# Designing a Minibinder for a DUF6794 Domain, Swap by Swap

The target is a DUF6794 domain-containing protein from unclassified Variovorax.

Target sequence: MTPPTTLEEAVSKARTLVSADDKDALRTLSLAEAGWRLHMTLGHQLRGEFGLWTAGAEALFNDINAKMPHRLAVDGDTASAALIDALWHDARSRA

Starting binder, 64 residues: QSFYEIIDEYVKHPNFQKYFEEGYFFFSFREDNGGSEKVYVKDKKGKTITFEEFIELIKEVIKQ

Predicted starting complex, target first:
Amino acid sequence: MTPPTTLEEAVSKARTLVSADDKDALRTLSLAEAGWRLHMTLGHQLRGEFGLWTAGAEALFNDINAKMPHRLAVDGDTASAALIDALWHDARSRA
Amino acid sequence: QSFYEIIDEYVKHPNFQKYFEEGYFFFSFREDNGGSEKVYVKDKKGKTITFEEFIELIKEVIKQ
């Protein structure tokens, strides 16, 4: 999949990667519980699919940092955690 | 009691949940080759904190 360069693009593409179980987790669990549960599954998938450990991810990191002042994307781990945060908010805003 | 068991308990605590939503901690994950996996906790500036530092902060958070 083509790596996203904006937060909005990343959330949109990440929706196609979220399983039914993960979507349910994002809608029903607290962010702390969802973040903990999903860091090994969805987080791992996001790091791979979006190339979050590659130099190509820098544009996305910059956009995350501009739009999510409560999070900081400085590497593949923190970026995927920030994206799960964004997905959690997105899932609840659509409910 | 392992680090993982402690986190399993704390993510259910309302004070921890609020703190986490405000961005005070990230769960971060590093894949080691061969299946050895380590979870890190990072503060709101992305700096890795020790398990001992994390526990001290949680104790203060859940007292409230």
């Amino acid at each position: 999949m083509t790596p996203p360069t904006t937060l909005e693009e990343a959330v949109s593409k990440a929706r196609t990667l979220v399983s039914a179980d993960d979507k349910d987790a994002l809608r029903t669990l607290s962010l702390a519980e969802a973040g903990w549960r999903l860091h090994m599954t969805l987080g791992h998938q996001l790091r791979g699919e979006f190339g979050l450990w590659t130099a190509g991810a820098e544009a996305l990191f910059n956009d995350i940092n501009a739009k999510m002042p409560h999070r900081l994307a400085v590497d593949g781990d923190t970026a995927s955690a920030a994206l799960i945060d964004a997905l959690w908010h997105d899932a609840r805003s659509r409910a | 009691q392992s680090f993982y068991e402690i986190i399993d308990e704390y993510v259910k605590h309302p004070n921890f949940q609020k703190y986490f939503e405000e961005g005070y901690f990230f769960f971060s994950f590093r894949e080691d080759n061969g299946g050895s996996e380590k979870v890190y906790v990072k503060d709101k500036k992305g700096k890795t904190i020790t398990f001992e530092e994390f526990i001290e902060l949680i104790k203060e958070v859940i007292k409230q």

All structures and binding effects here are computed estimates, not measurements, and would need experimental confirmation.

## V11Y + E31R

What happens if helix 1 of the binder trades a valine for a tyrosine at position 11, while the loop residue E31 becomes an arginine?

The result is a large predicted loss, so the start remains the best design so far. In the start, V11 packs against the target's A32, E33 and W36, and E31 hydrogen-bonds to the target's H44. The model can't place the double variant reliably, so its new contacts are unknown. One plausible factor is size, since tyrosine is much bulkier than valine, but the two swaps aren't separated.

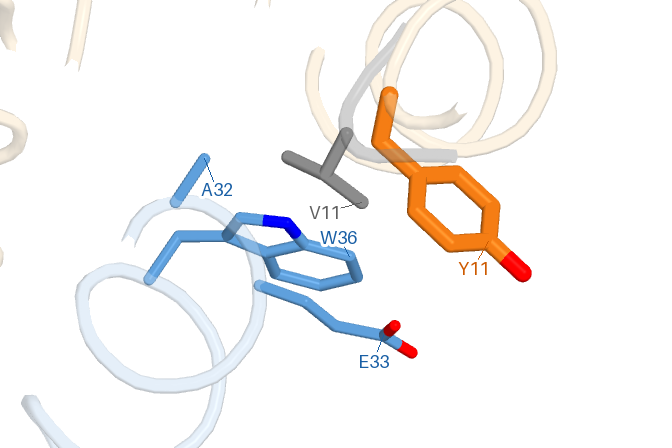
Close-up of V11Y with the target's A32, E33 and W36; the old side chain is gray, the new one orange and the target's residues blue. The close-ups each come from a single predicted structure, whose polar contacts are dashed; the text follows the consensus of the predictions, so the two can differ.

## F20Y + V39I

Can helix 2 take a tyrosine at F20 while strand 2 takes an isoleucine at V39?

By the score, the pair is level with the best design so far, and the start is kept. Y20 holds on to everything F20 had: packing on the target's L31 and A32, and a backbone hydrogen bond to R71. I39 still packs on W36 but loses H39. Nearby, F29 lets go of R47 and E37 of M40. Both swaps keep a similar character, which may be why so little changes.

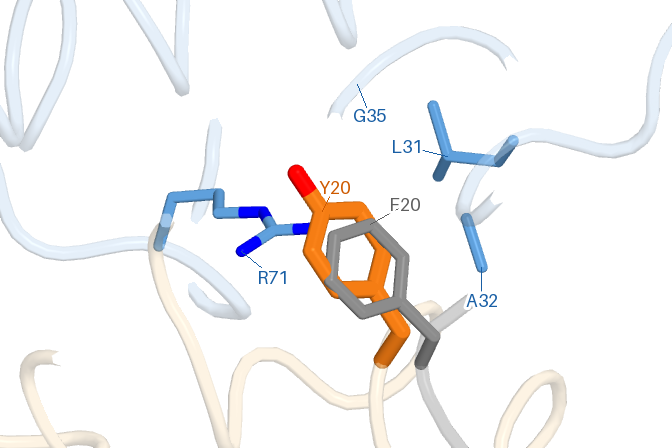
Close-up of F20Y with the target's L31, A32, G35 and R71.

## Y4L

Does the tyrosine at position 4, in helix 1, need its ring?

Apparently not: the leucine version scores about the same, and the start stays in place. Y4 packs on the target's W36, and L4 does too. With no other swap in this step, the reading is simple. A greasy side chain seems to be enough here, aromatic or not.

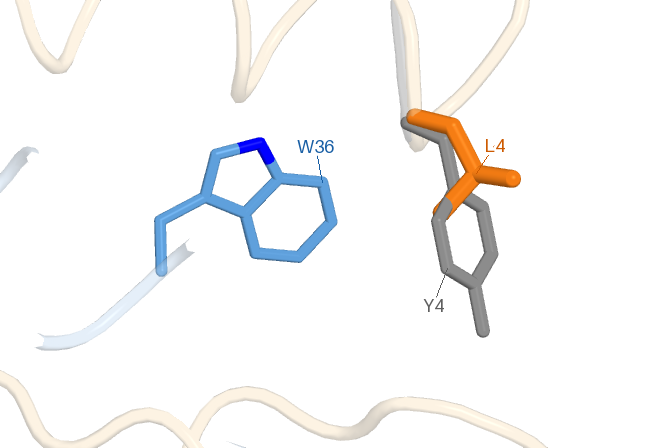
Close-up of Y4L with the target's W36.

## F20L + F29N

What if two phenylalanines go at once, F20 in helix 2 to leucine and F29 in strand 1 to asparagine?

This design is inferior by the score, a plain predicted loss, and is not carried forward. F20 had packed on the target's L31 and A32, with a backbone hydrogen bond to R71, while F29 had packed on H39, M40 and R47. The variant has no dependable modelled pose, so what replaces those contacts can't be read. Lost apolar bulk may contribute, but the step doesn't say at which position.

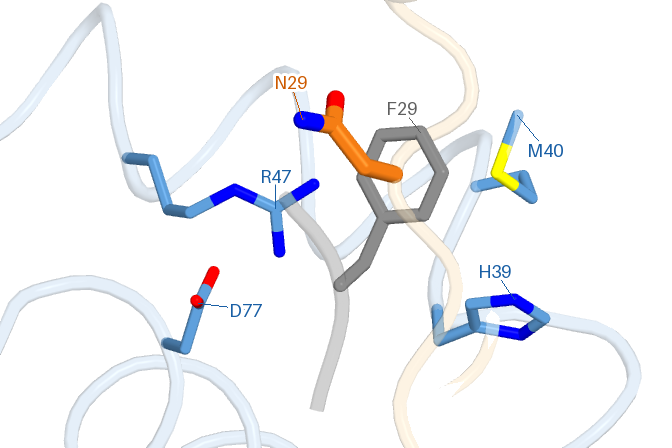
Close-up of F29N, the variant laid onto the earlier design's pose, with the target's H39, M40, R47 and D77.

## F27V + E31G

How does the binder fare when strand 1 has valine in place of F27 and the loop has glycine in place of E31?

It takes a predicted loss, and the start remains the best design so far. F27 packs on the target's G35 and W36, and E31 hydrogen-bonds to H44. Valine is smaller and has no ring, and glycine has no side chain to offer H44, so either swap could cost something. The variant's own placement is too uncertain to show which one does.

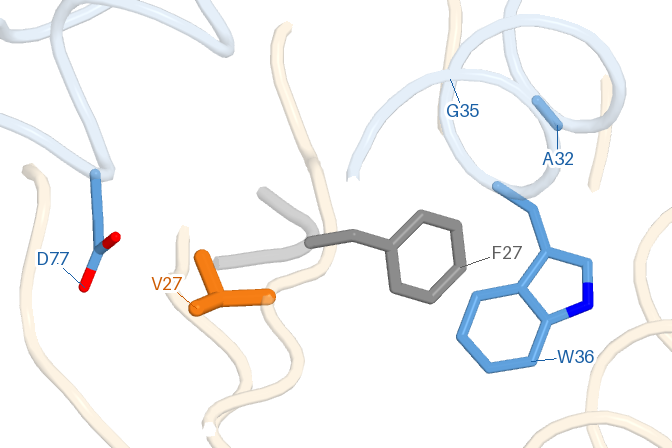
Close-up of F27V, the variant laid onto the earlier design's pose, with the target's A32, G35, W36 and D77.

## V11I + S28A

What does one extra carbon at position 11 do, combined with an alanine for the serine at position 28 in strand 1?

Together they bring a large predicted gain, and this becomes the best design so far. I11 touches the same target residues as V11 (A32, E33 and W36), and A28 still packs on D77. Around them, the binder's K12 gains a salt bridge with the target's E33, Q17 reaches A32 and E31 reaches W53. F16 loses A32, and F25 loses its backbone hydrogen bond to R71. Isoleucine's added apolar bulk may help, though this step can't divide the credit.

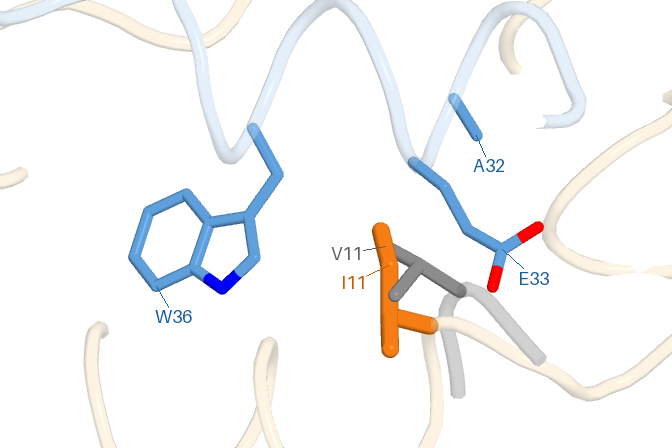
Close-up of V11I with the target's A32, E33 and W36.

## F26Y

Is there a use for a hydroxyl group on F26, in strand 1?

Yes, by the score: the swap is superior, a plain predicted gain, and is carried forward. Y26 keeps the packing on the target's R71, T78 and A81, and its side chain adds a hydrogen bond to the backbone of L72. F29 also picks up W36, while E31 drops W53. As the only swap made, it suggests that a polar tip on an aromatic ring suits this spot.

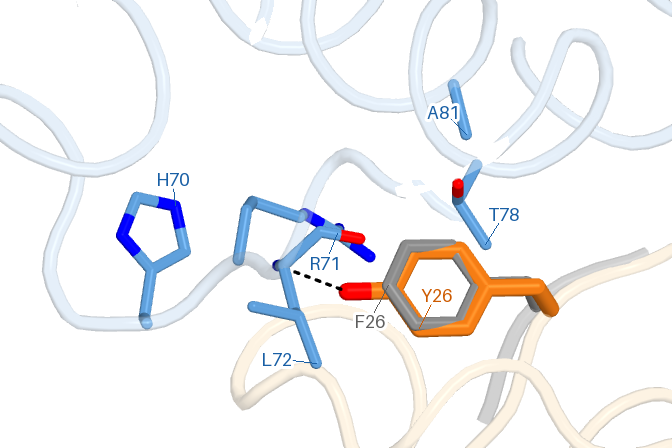
Close-up of F26Y with the target's H70, R71, L72, T78 and A81.

## D8E + F29W

What if helix 1 gets a longer acid at D8, and strand 1 a larger aromatic at F29?

The pair gives a predicted gain and becomes the best design so far. D8 had only a glancing touch with the target's W36, whereas E8 hydrogen-bonds to it, perhaps thanks to its extra length. W29 gives up W36 and H39, keeps M40, and adds H44 plus a backbone hydrogen bond to D77. Elsewhere, the binder's E31 forms a salt bridge with R47, and F27 a backbone hydrogen bond to H39. Neither swap can claim the gain alone.

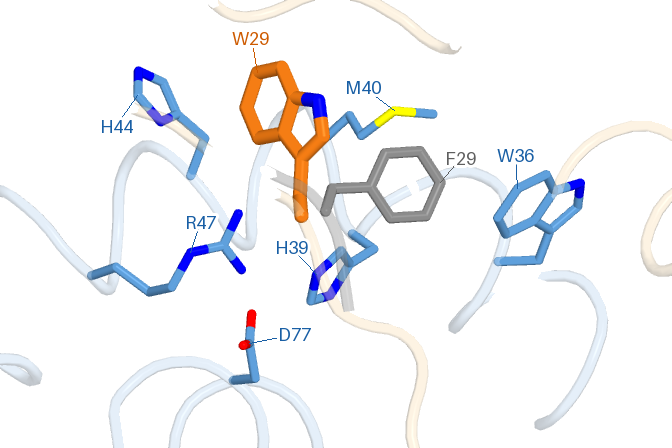
Close-up of F29W with the target's W36, H39, M40, H44, R47 and D77.

## I11V

How much does the isoleucine at position 11 matter if it goes back to valine by itself?

A great deal, by prediction: the loss is large, and I11 stays. V11 still packs on the target's A32, E33 and W36, so the list of neighbors doesn't explain the drop. The smaller side chain probably fills the space less well. The binder's E31 also loses its salt bridge with R47, despite small gains in packing by E8, F16 and Q17.

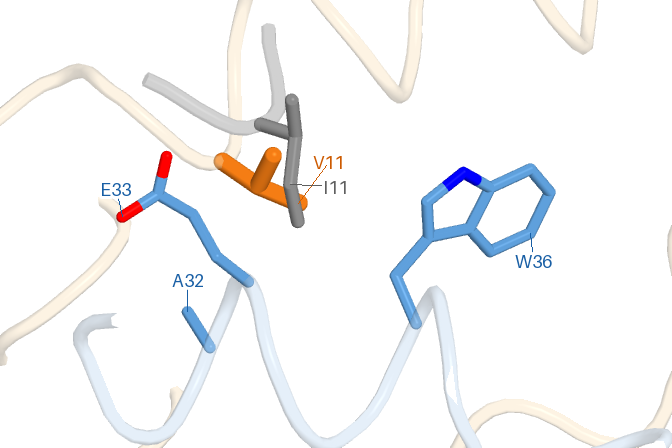
Close-up of I11V with the target's A32, E33 and W36.

## F25V + G46P

Can two loop positions change together, F25 to valine and G46 to proline?

The score says no, with a large predicted loss, so the best design so far is unchanged. The contacts don't account for it. V25 even gains a backbone hydrogen bond to the target's R71, and P46 merely exchanges faint touches on V74, D75 and T78 for one on L72. Proline is far more rigid than glycine, which may strain the loop, but that remains a guess.

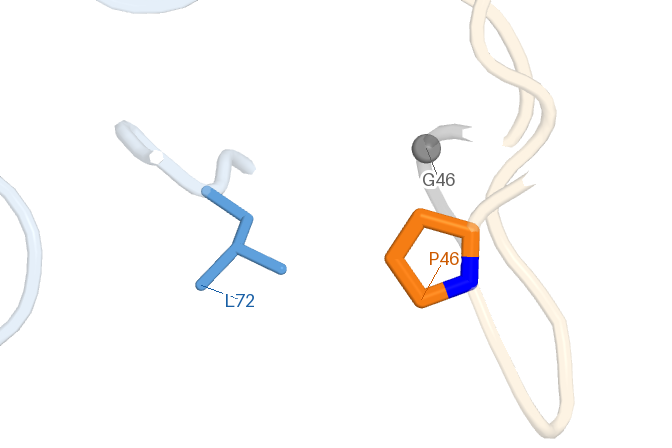
Close-up of G46P, the old binder laid onto the new pose, with the target's L72.

## Y26W + V39A

Would a still larger aromatic at position 26 work, alongside a trimmed side chain at V39 in strand 2?

This combination suffers a large predicted loss and is set aside. W26 packs broadly, on the target's R71, L72, T78, A81 and A82, but no longer has Y26's hydrogen bond to the backbone of L72. A39 keeps W36 and loses M40, as might be expected of a smaller side chain. Either change could hurt, and the step doesn't separate them.

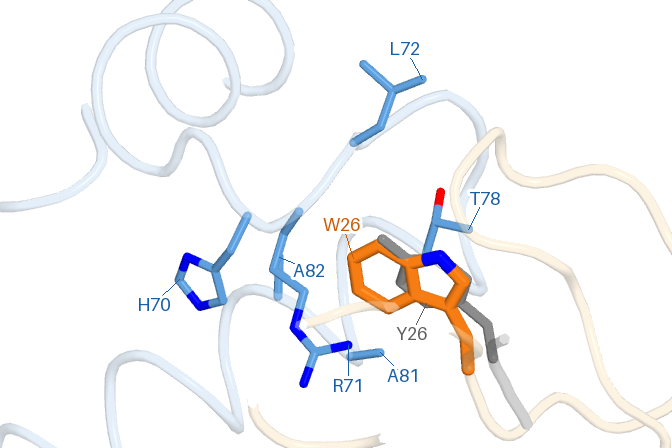
Close-up of Y26W with the target's H70, R71, L72, T78, A81 and A82.

## K42R

If K42, in strand 2, needs a positive charge, will arginine do as well?

Not quite: the swap is inferior by the score, and K42 is retained. R42 keeps the salt bridges with the target's D75 and D77 but loses its packing on D77, and the binder's E31 no longer packs on R47. The charge is the same, so charge alone probably isn't the whole requirement; the size and shape of the side chain may count too.

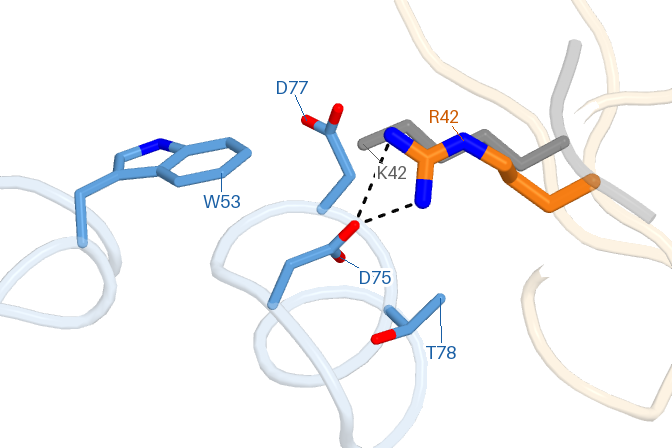
Close-up of K42R with the target's W53, D75, D77 and T78.

## V39Q

What if V39, in strand 2, turns polar and nothing else changes?

A predicted loss follows, and the valine stays. V39 packs on the target's W36 and M40, while Q39 has no lasting contact with the target. F27 also loses its backbone hydrogen bond to H39, though the binder's R30 gains a salt bridge with D77. A polar side chain seems a poor match for an apolar patch like this one.

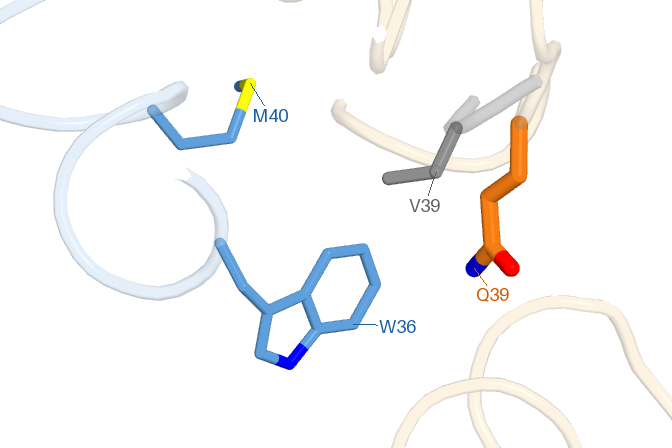
Close-up of V39Q with the target's W36 and M40.

## E21I + F27E

Could the binder swap characters at two positions, with E21 in helix 2 turning greasy and F27 in strand 1 turning acidic?

The outcome is a large predicted loss, and neither swap is kept. E21 packs on the target's L31. F27 packs on G35, W36 and H39 and has a backbone hydrogen bond to H39. The variant's pose isn't reliable enough to compare. A charged side chain where an aromatic ring was packed is a likely problem, but E21I may share the blame.

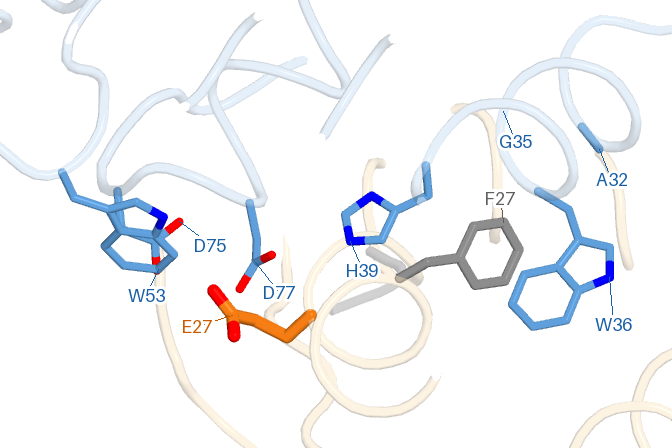
Close-up of F27E, the variant laid onto the earlier design's pose, with the target's A32, G35, W36, H39, W53, D75 and D77.

## E22I + F25I

Do residues at the edge of the interface matter, such as E22 in helix 2 and F25 in the loop, when both become isoleucine?

By the score they do: the predicted loss is large, and the best design so far stands. Yet the direct contacts hardly move, with only a faint touch on the target's H70 from position 22 and on R71 from position 25, before and after. Farther away, F27 loses G35 and its backbone hydrogen bond to H39. Why the penalty is so large remains unclear.

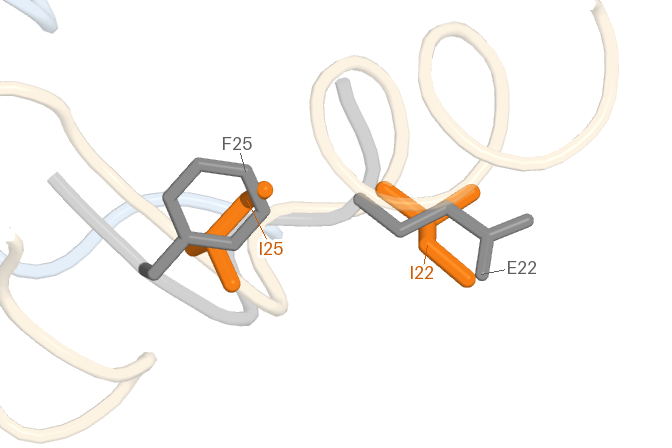
Close-up of E22I and F25I, with no target residue close enough to be drawn.

## F27K + A28L

How does strand 1 respond to a lysine at F27 next to a leucine at A28?

With a large predicted loss, so both original residues stay. F27 had packed on the target's G35, W36 and H39, and A28 on D77. No trustworthy pose exists for the variant. Replacing an aromatic ring with a charged chain plausibly hurts, and leucine is also much bulkier than alanine, so the cause can't be pinned to one position.

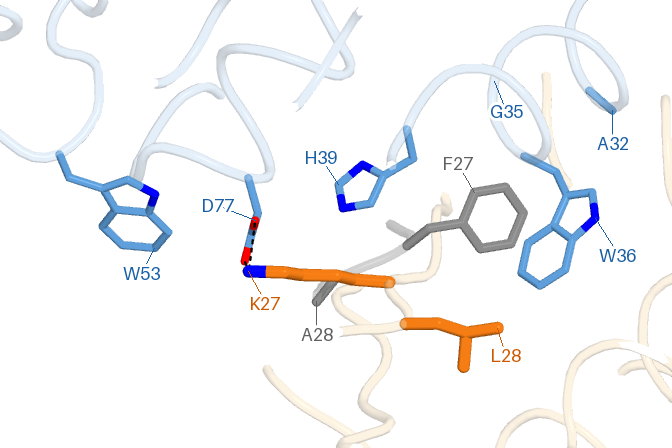
Close-up of F27K and A28L with the target's A32, G35, W36, H39, W53 and D77.

## I7Q + E31Q

What if glutamine replaces both I7 in helix 1 and E31 in the loop?

The predicted loss is large, and the design is not carried forward. Q7 still packs on the target's W36. Q31, however, has no stable contact, so the salt bridge between E31 and the target's R47 is gone; neutral glutamine can't make one. E8 also loses its hydrogen bond to W36. The lost charge is a reasonable suspect, but a polar residue at position 7 may matter as well.

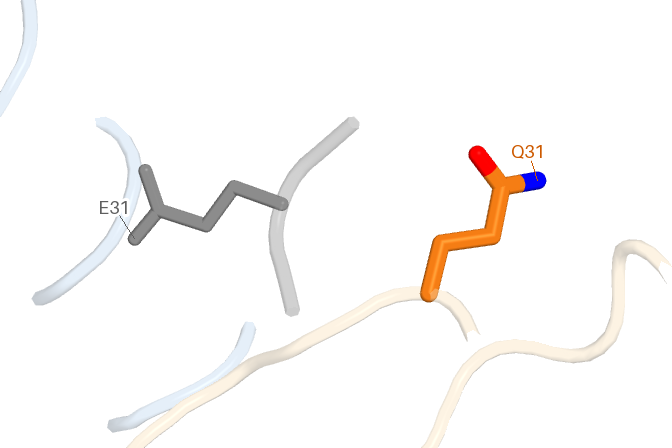
Close-up of E31Q, the old binder laid onto the new pose, with no target residue close enough to be drawn.

## E21D + K42T

Can helix 2 take a shorter acid at E21 while strand 2 gives up its lysine at K42 for threonine?

This is another large predicted loss, and both residues are retained. D21 still packs on the target's L31. T42 only grazes T78, and K42's salt bridges with D75 and D77 disappear, since threonine carries no charge. That is the clearest change in contacts, although E21D was made at the same time.

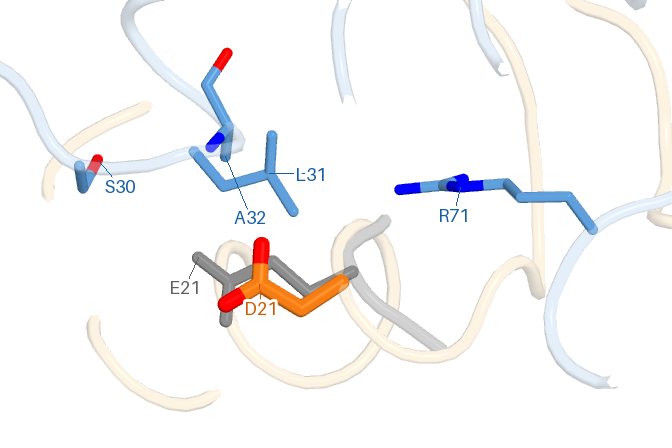
Close-up of E21D with the target's S30, L31, A32 and R71.

## E8V + W29N

Are the glutamate at position 8 and the tryptophan at position 29 both needed, or can valine and asparagine stand in?

The score barely separates the two designs, so the best design so far is kept. V8 packs on the target's W36 in place of E8's hydrogen bond. N29 hydrogen-bonds to H39 and R47 and still packs on M40, while W29's contact with H44 and its backbone hydrogen bond to D77 are lost. New contacts may roughly offset the lost ones.

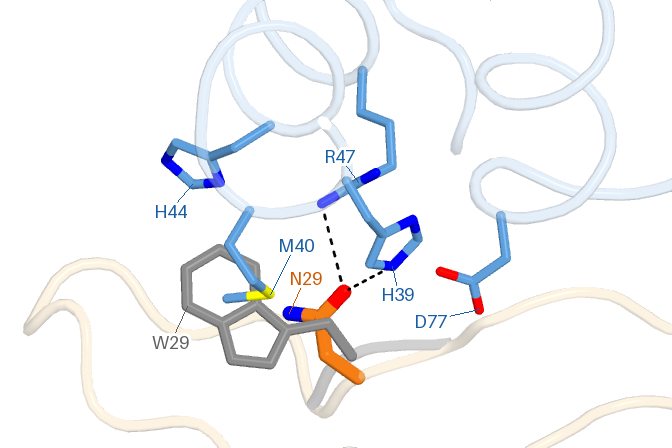
Close-up of W29N with the target's H39, M40, H44, R47 and D77.

## The design that comes out on top

The overall best combines D8E, V11I, F26Y, S28A and F29W, a large predicted gain over the start.

Final binder: QSFYEIIEEYIKHPNFQKYFEEGYFYFAWREDNGGSEKVYVKDKKGKTITFEEFIELIKEVIKQ

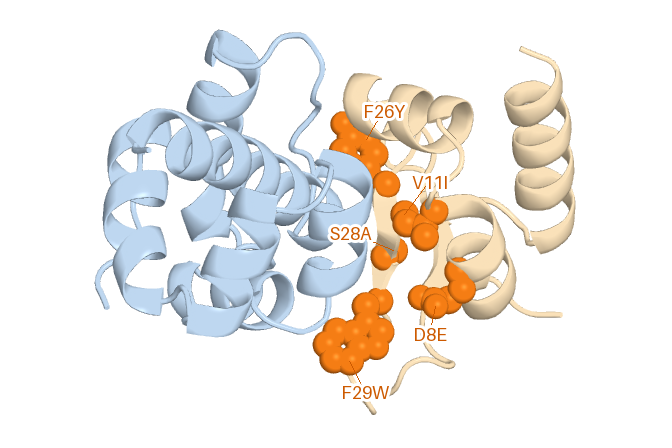
The whole final complex, target pale blue and binder pale orange, with the side chains that differ from the start as orange spheres.

## What this target wants from a binder

The predictions favor a greasy core around the target's W36. Position 11 is the most sensitive spot tested alone: isoleucine is strongly preferred to valine, and tyrosine did badly in a pair. Position 39 should stay apolar, as glutamine alone costs binding in the model; alanine also lost, but only in company. Position 4 is more forgiving and accepts tyrosine or leucine.

Strand 1 seems to want an aromatic at position 27, where valine, glutamate and lysine all appear in losing pairs. At position 26, tyrosine beats phenylalanine on its own, with a hydrogen bond to the backbone of the target's L72. Tryptophan there lost, but alongside V39A.

Charge matters at the rim. Lysine at position 42 faces the target's D75 and D77, and even arginine scores lower. An acid at position 31 can pair with the target's R47; arginine, glycine and glutamine there all came in losing pairs, so its value is likely but not isolated.

Positions 8 and 29 leave more room: glutamate with tryptophan, or valine with asparagine, score about the same. The things to avoid are polar or charged side chains facing W36 from positions 27 and 39, loss of the positive charge at 42, and casual changes to F25, whose losses came in pairs that the contacts don't explain.